Replacements in a three-contact-face helical minibinder against a Nocardia DUF3558 family protein

Target, a DUF3558 family protein from unclassified Nocardia (the sequence may be one domain of it): MITASHTRRRAMTILTAAATLIALVSGCTRNTDTATPPAPQWDPCTAFPEPAMQSIGMTDKSEEGTTGMRCSWSGPTGYRMDVWYHTNGADWKLGAEDITDATIGAYQGHTYHLTTQSHPYFCALQLQTRAANIVFEVTNSLHKDEDPCAVATRAATALEGYLPPVN
Starting binder, a minibinder of 82 residues: DDDEEDEKPAQELFEVAKKIQKSKKDKKERKKFIKKARKIIKSFKDLEKLEEYLQSPEFQNTVSGSVRMFLKRLVRLELDDN

Structure prediction before any mutation:
């Protein structure tokens, strides 16, 4: 502890001078990007108005977990749909198989499966935007009569107007 | 928190997560570690505590955001599959 030695009395005076060094660090430009204020974060749990989600039959909205970059709903036939926000530095292809080109309006992207899931029960639709990849994930393990890729595509089409800017 | 049953698989997952992060140039190797990660996740008794662990300072300081998000997706898929 700082009280460990009485020789530290001069050090406390030096610590006052070190406070001046902290002021240098504040000008440090360090990790705070004051020259380029961050754009408002697009959040899948707030980006889609409740009436829009209701119009496509989504219910049981959930933000469980602590990531803050995911939102989840139940679909009208019992599937789950998650929407994820992946920054452009994140590897959206991590674990992807059967990557197929896809287009939703002005957005370009891909559908794919994950190596850890069966094809009939899971599909992801990644859409590229200026700031991020937005990924719609559909899991329909309880109601296996719908193609999860078709579900993701239909949802993304209906919700296109709420996605972050393409450019 | 000494949940003895989940302590070993938590450490194994941490080591595998680092290997996933380092294997980005080798798709075949990365797939092997992803499969191992899912197997470890399935062995957890308390998946909600695993979600907390993925956000621990130790994990966040060592494992990239990409890998952490992917592991969180796997945990959520496992919770949904029940």
């Amino acid at each position: 502890m700082i009280t460990a030695s009485h020789t530290r009395r001069r050090a406390m005076t030096i610590l006052t001078a070190a406070a001046t060094l902290i002021a240098l660090v504040s000008g440090c430009t360090r990790n705070t990007d004051t020259a380029t204020p961050p754009a408002p974060q697009w959040d899948p749990c707030t980006a889609f108005p409740e009436p829009a989600m209701q119009s496509i039959g989504m219910t049981d909205k959930s933000e469980e977990g602590t990531t803050g970059m995911r939102c989840s709903w139940s679909g009208p036939t019992g599937y789950r749909m998650d929407v994820w926000y992946h920054t452009n530095g994140a590897d959206w292809k991590l674990g992807a198989e059967d990557i197929t080109d896809a287009t939703i309006g002005a957005y370009q992207g891909h559908t794919y499966h994950l190596t850890t899931q069966s094809h009939p029960y899971f599909c992801a639709l990644q859409l590229q935007t200026r700031a991020a990849n937005i990924v719609f994930e559909v899991t329909n393990s309880l109601h296996k009569d719908e193609d999860p890729c078709a579900v993701a595509t239909r949802a993304a089409t209906a919700l296109e107007g709420y996605l972050p800017p393409v450019n | 928190d000494d949940d003895e049953e989940d302590e070993k698989p938590a450490q194994e997952l941490f080591e595998v997560a680092k290997k996933i992060q380092k294997s980005k140039k080798d798709k075949k190797e990365r797939k092997k570690f992803i499969k191992k990660a899912r197997k470890i996740i399935k062995s957890f008794k308390d998946l909600e505590k695993l979600e907390e662990y993925l956000q621990s300072p130790e994990f966040q300081n060592t494992v990239s955001g990409s890998v952490r998000m992917f592991l969180k997706r796997l945990v959520r898929l496992e919770l949904d599959d029940n």

The site on the target was a patch of strands and loops. Its strands offered Arg70, Arg80, Asp82, Trp84, His86, Phe122, Val135 and Glu137, and its loops offered Glu64, Asp91, Leu94, Gly95, Glu97, Thr115 and Thr116. It therefore combined greasy and aromatic surface with charges of both signs. The binder met it mainly with helices 2 and 5. In helix 2, Arg30 and Lys31 formed salt bridges with the target's Asp91 and Glu97. In helix 5, the binder's Met69 and Arg73 lay over the target's Trp84 and His86, Phe70 covered Leu94 and Gly95, and Leu77 reached Phe122.

All structures and binding outcomes here came from a structure prediction model; nothing was measured in an assay. Each step was made from the best design so far, and its replacements were carried forward only if the prediction improved.

Step 1 was R30Q, in helix 2. The binder's Arg30 paired with the target's Asp91 and rested on Leu94. R30Q / the target: predicted favorable, so Gln30 was carried forward. Gln30 kept the Leu94 contact but lost the salt bridge, while the binder's Ile34 gained contact with the target's Thr115. The charge pair was probably worth little here, though the contacts do not fully explain the gain.

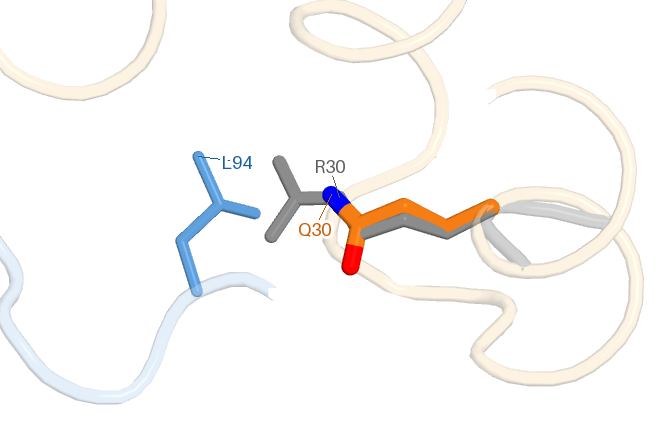
R30Q with the old binder laid onto the new pose: old side chain gray, new one orange, the target's Leu94 blue. Throughout, dashed lines are the polar contacts of just the one model drawn; the text goes by what most predictions agree on, which may be fewer bonds.

Step 2 was K31M, the next residue along helix 2. The binder's Lys31 formed a salt bridge with the target's Glu97 and lay against Thr115. K31M — call: predicted worse, and Lys31 stayed. Met31 still touched Thr115 and added Gly95, but it had no charge to offer Glu97, which probably accounts for the loss.

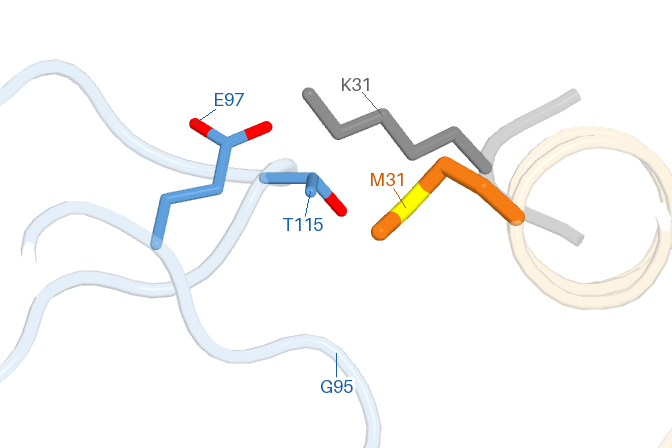
K31M beside the target's Gly95, Glu97 and Thr115.

Step 3 was R73K/R76K, in helix 5. The binder's Arg73 contacted the target's Trp84 and His86, hydrogen-bonded to Tyr112 and formed a salt bridge with Glu137. Arg76 touched Glu64, Arg70 and Trp84, despite sharing Arg70's charge. Versus the best design so far, R73K/R76K was predicted to bind worse, and both arginines stayed. Lys73 kept the salt bridge and gained a hydrogen bond to His86 but lost the one to Tyr112; Lys76 touched only Arg70. Lysine has fewer hydrogen-bonding groups than arginine, a plausible cause, but the two positions could not be separated.

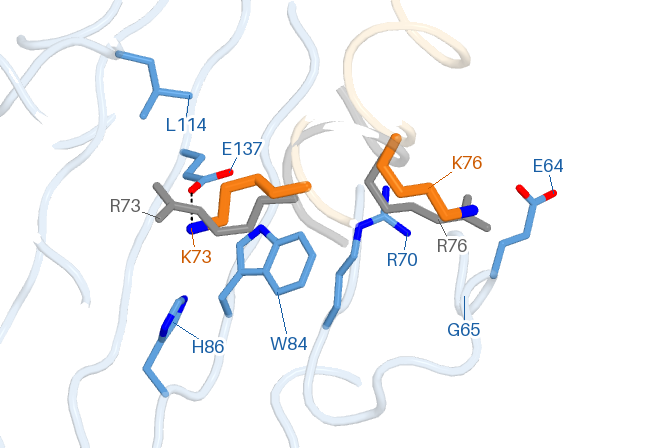
R73K/R76K with the target's Glu64, Gly65, Arg70, Trp84, His86, Leu114 and Glu137.

Step 4 was L74F/D80G, also in helix 5. The binder's Leu74 sat against the target's Thr116. Asp80 formed a salt bridge with Arg70 and touched Arg80, with the like charge of Asp82 nearby. L74F/D80G / the target: predicted strongly unfavorable, and neither replacement was kept. The model no longer placed the binder reliably, so there were no new contacts to read. Phe74 may have been too bulky, but the pair leaves the cause open.

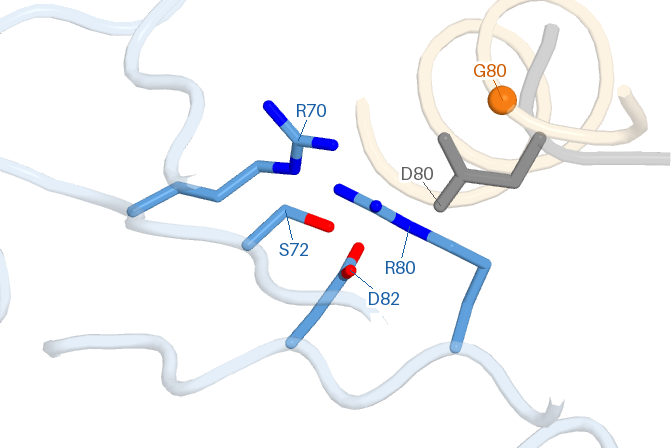
D80G, the variant laid onto the earlier design's pose, with the target's Arg70, Ser72, Arg80 and Asp82.

Step 5 was V67I, near the start of helix 5. The binder's Val67 lay against the target's Leu94. V67I — call: predicted worse, and Val67 stayed. Ile67 still met Leu94, but the whole pose shifted: the binder's Arg73 lost His86 and its hydrogen bond to Tyr112, and Arg76 lost Trp84. The larger side chain was probably a poor fit in this spot.

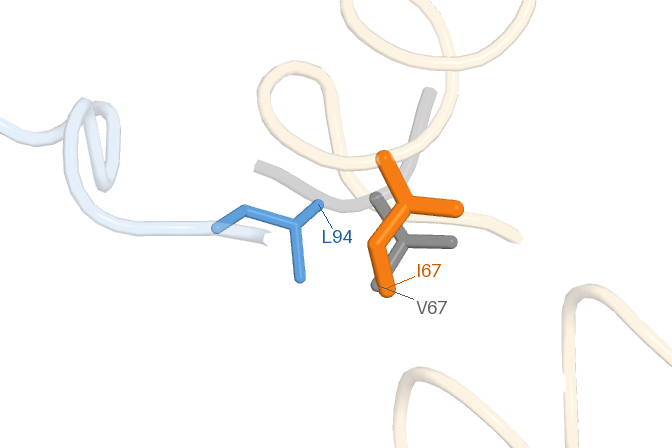
V67I beside the target's Leu94.

Step 6 was F14W/K31L. The binder's Phe14, in helix 1, had no lasting contact with the target; Lys31 again held Glu97 and Thr115. Versus the best design so far, F14W/K31L was predicted to bind worse, and neither replacement was kept. Trp14 remained out of contact, and Leu31 kept Thr115 but not the salt bridge. Elsewhere the binder's Ile34 lost Thr115, Arg73 lost His86 and Arg76 lost Glu64. Losing the positive charge opposite Glu97 is the likelier reason, as with K31M, though F14W cannot be ruled out.

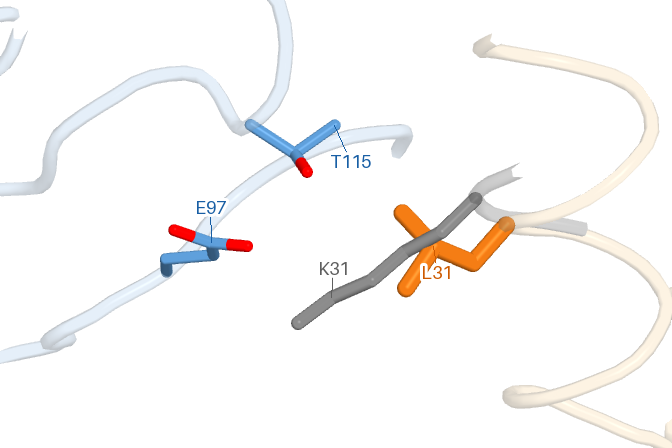
K31L beside the target's Glu97 and Thr115.

Step 7 was R38W, towards the end of helix 2. The binder's Arg38 touched the target's Thr116 and its side chain hydrogen-bonded to that residue's backbone. R38W / the target: predicted favorable, and Trp38 was carried forward. Trp38 kept contact with Thr116 without the hydrogen bond, and the binder's Leu77 lost Gln117. An uncharged aromatic ring may suit this spot better than a charged chain, but the listed contacts do not show why.

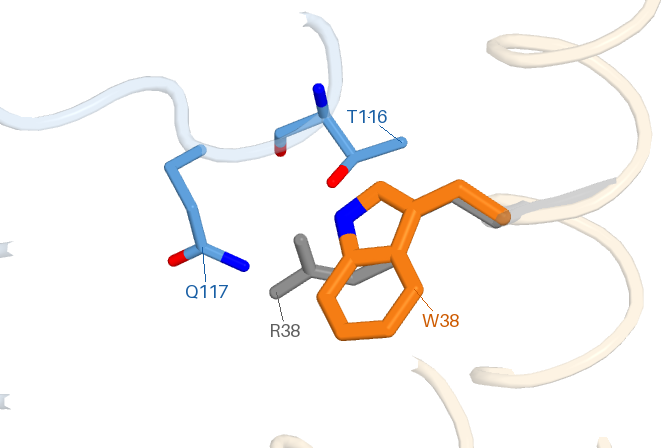
R38W, the old binder laid onto the new pose, with the target's Thr116 and Gln117.

Step 8 was E5Q, in helix 1, where the binder's Glu5 had no lasting contact with the target. E5Q — call: predicted no real difference, and Glu5 stayed. Gln5 was equally uninvolved, although the binder's Leu77 regained Gln117. A residue this far from the interface would be expected to matter little.

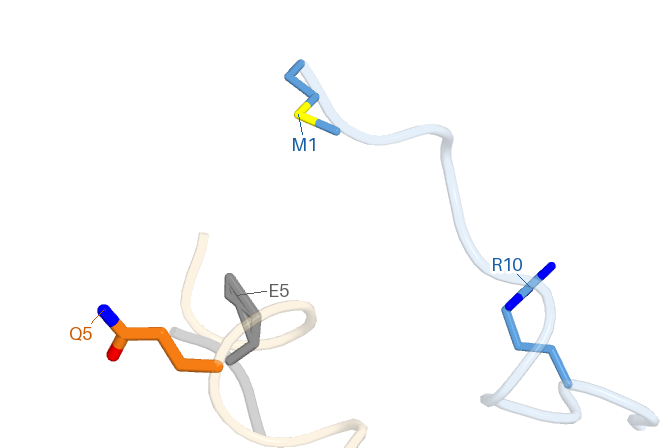
E5Q, with the target's Met1 and Arg10.

Step 9 was D3E/E7K, also in helix 1. Neither the binder's Asp3 nor its Glu7 held a lasting contact. Versus the best design so far, D3E/E7K was predicted to bind about equally well, and the best design was unchanged. Glu3 and Lys7 stayed clear of the target, and Leu77 again touched Gln117. Even the reversed charge at position 7 had no visible partner, which fits the flat result.

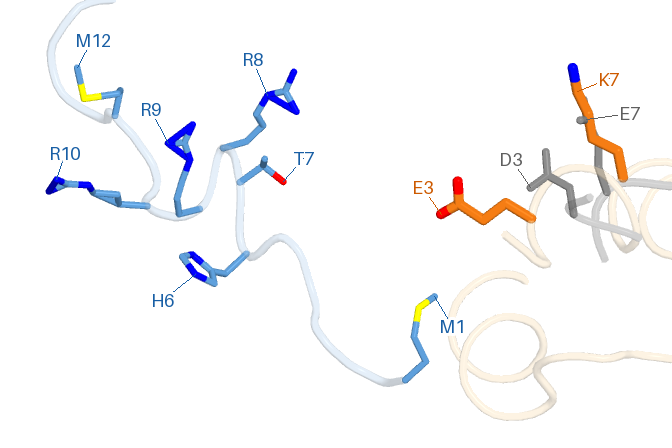
D3E/E7K, with the target's Met1, His6, Thr7, Arg8, Arg9, Arg10 and Met12.

Step 10 was M69W/R76H, in helix 5. The binder's Met69 lay over the target's Trp84 and His86. Arg76 touched Glu64, Arg70 and Trp84, hydrogen-bonded to the backbone of Glu64, and sat near the like charge of Arg70. M69W/R76H / the target: predicted strongly favorable, and both replacements were carried forward. Trp69 kept Trp84 and His86 and added Ala90, Trp92 and Val135. His76 kept Arg70 and Trp84, with a hydrogen bond to Arg70. The broad aromatic surface of Trp69 probably helped, as may the smaller charge at position 76, but their shares are unknown.

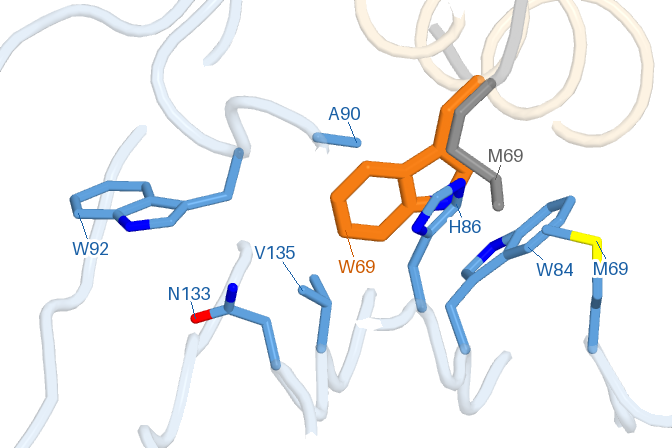
M69W, with the target's Met69, Trp84, His86, Ala90, Trp92, Asn133 and Val135.

Step 11 was R73K, this time alone. The binder's Arg73 now touched the target's Trp84 and Glu137, with a salt bridge to Glu137 and a hydrogen bond to Tyr112. R73K — call: predicted much worse, and Arg73 stayed. Lys73 kept everything except the Tyr112 hydrogen bond. Around it, the binder's Ile20 lost Leu94, Lys35 lost Thr115 and Trp69 lost Ala90. Positive charge alone was evidently not enough; arginine's extra hydrogen-bonding capacity probably mattered.

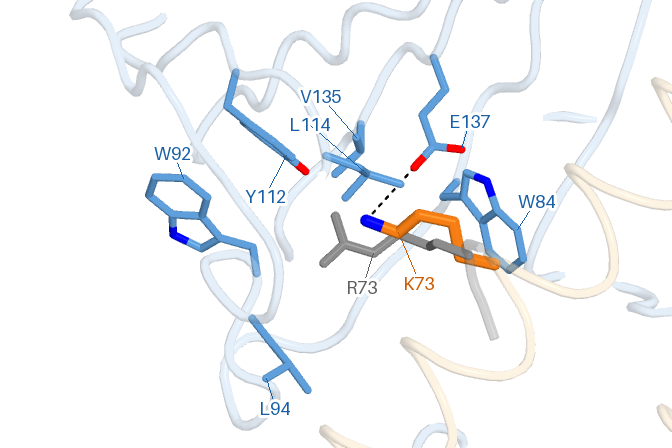
R73K, with the target's Trp84, Trp92, Leu94, Tyr112, Leu114, Val135 and Glu137.

Step 12 was G65S/D80I, at the two ends of helix 5. The binder's Gly65 only grazed the target's His86 and Ala90; Asp80 paired with Arg70 and touched Arg80, close to Asp82. Versus the best design so far, G65S/D80I was predicted to bind about equally well, and neither replacement was kept. Ser65 made similarly slight contacts, now including Gly89. Ile80 touched Arg80 and Thr139, the binder's His76 gained Asp82, and its Glu51 lost the target's Gly65. Losing the Arg70 salt bridge may have been offset by removing the like charge near Asp82.

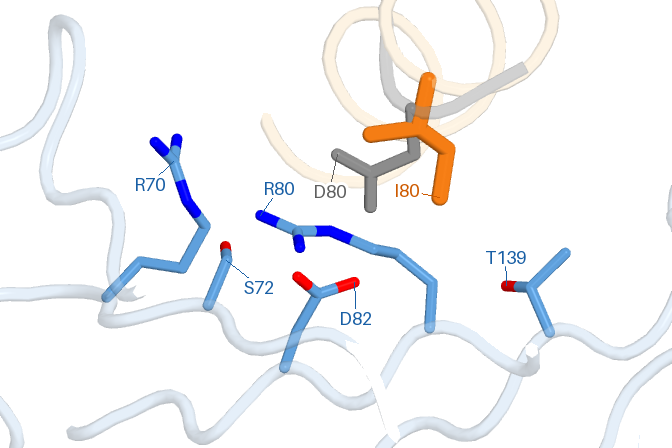
D80I, with the target's Arg70, Ser72, Arg80, Asp82 and Thr139.

Step 13 was D3Y, back in helix 1, where the binder's Asp3 had no lasting contact. D3Y / the target: predicted to have no real effect, and Asp3 stayed. Tyr3 found no stable partner either, so its added ring probably had nothing to work on.

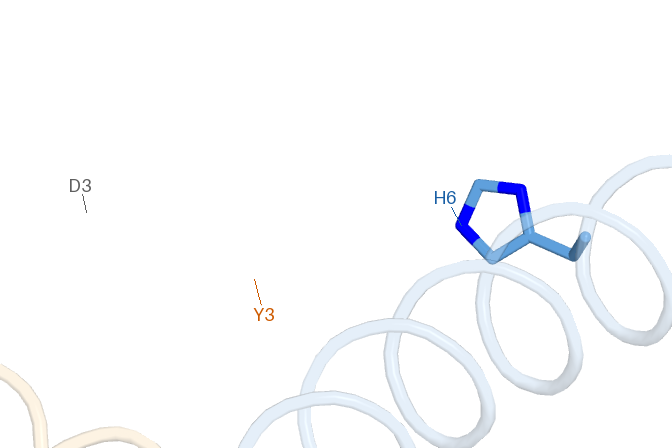
D3Y, with the target's His6.

Step 14 was W38H, in helix 2, where the binder's Trp38 lay against the target's Thr116. W38H — call: predicted no real difference, and Trp38 stayed. His38 kept the same contact. Both side chains are aromatic, and the smaller ring seemed to serve about as well.

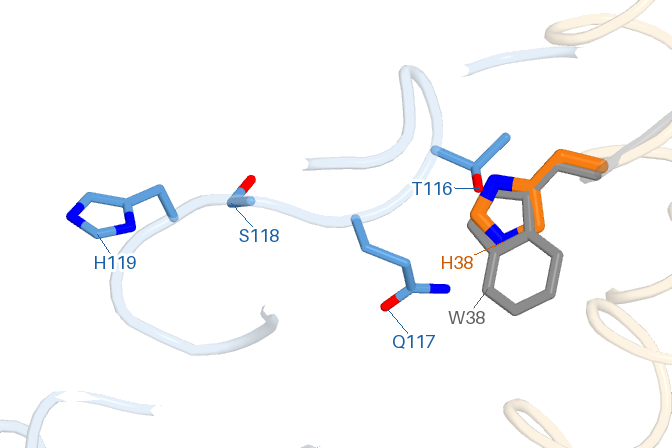
W38H, with the target's Thr116, Gln117, Ser118 and His119.

Step 15 was D2E/K32E. Neither the binder's Asp2 in helix 1 nor its Lys32 in helix 2 had a lasting contact. Versus the best design so far, D2E/K32E was predicted to bind about equally well, and the best design was unchanged. Glu2 and Glu32 also stayed out of contact, so the charge reversal at position 32 probably met nothing on the target.

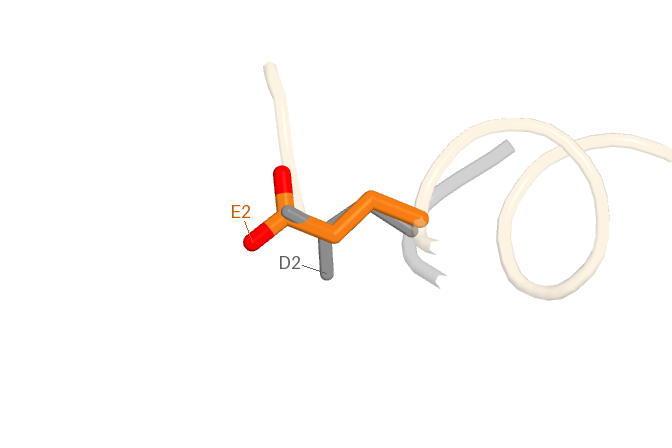
D2E, with no target residue close enough to be drawn.

Step 16 was V67A, in helix 5, where the binder's Val67 lay against the target's Leu94. V67A / the target: predicted unfavorable, and Val67 stayed. Ala67 scarcely reached Leu94, and a new contact from the binder's Ile34 to Leu94 did not make up for it. The smaller side chain probably gave up useful greasy surface.

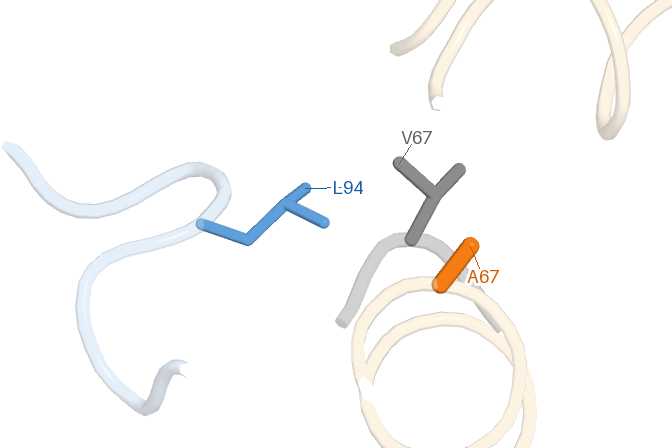
V67A beside the target's Leu94.

Step 17 was F70H/L77S, in helix 5. The binder's Phe70 covered the target's Leu94 and Gly95, and Leu77 met Phe122. F70H/L77S — call: predicted much worse, and neither replacement was kept. His70 hydrogen-bonded to the backbone of Leu94 and still touched that residue, but lost Gly95. Ser77 exchanged Phe122 for a hydrogen bond to Gln117. The binder's Ile34 moved from Thr115 to Leu94, and Asp80 lost its salt bridge with Arg70. Polar groups probably replaced greasy contact poorly here, though the two positions' shares are unknown.

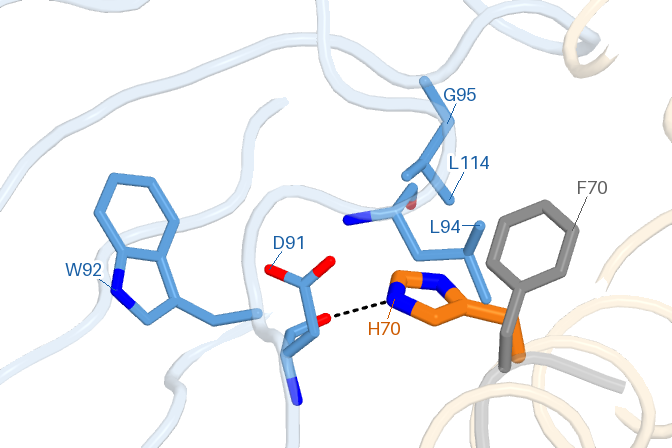
F70H, with the target's Asp91, Trp92, Leu94, Gly95 and Leu114.

The best design after the last step carried R30Q/R38W/M69W/R76H and was predicted to bind much better than the starting design, with a confidently modelled interface.
Final design: DDDEEDEKPAQELFEVAKKIQKSKKDKKEQKKFIKKAWKIIKSFKDLEKLEEYLQSPEFQNTVSGSVRWFLKRLVHLELDDN

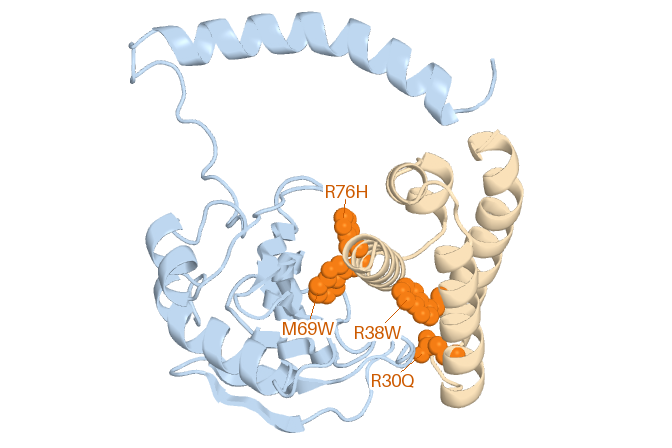
The whole final complex, target pale blue and binder pale orange, with the side chains that differ from the start shown as orange spheres.

What this target wants, as far as the predictions go, is a helix 5 that is greasy and aromatic with one well-placed arginine. Position 73 gave the clearest lesson: the predictions favor arginine, which reaches Trp84, Tyr112 and Glu137, and lysine is not an adequate substitute. Position 67 favors valine against Leu94, since both a larger and a smaller side chain were predicted to be worse. Position 69 appears to favor tryptophan over the target's Trp84, His86, Ala90, Trp92 and Val135, and position 76 histidine near Arg70, but those two were only tested together. Phe70 and Leu77 are best left greasy, and Leu74 left alone, though in each case the evidence comes from paired replacements.

In helix 2, position 31 favors lysine opposite Glu97; uncharged Met and Leu were both predicted to be worse, the latter alongside F14W. Position 38 favors an aromatic side chain at Thr116, with Trp and His about equal, and position 30 favors Gln over Arg despite the lost salt bridge. A charge pair is therefore not valuable everywhere: Asp80's pairing with Arg70 also seemed dispensable when Ile replaced it alongside G65S. The things to avoid are lysine at 73, a change of size at 67, loss of the positive charge at 31, and polar side chains at 70 and 77 together. Positions 2, 3, 5, 7 and 32 lie away from the target, and the replacements tried there were predicted to change little.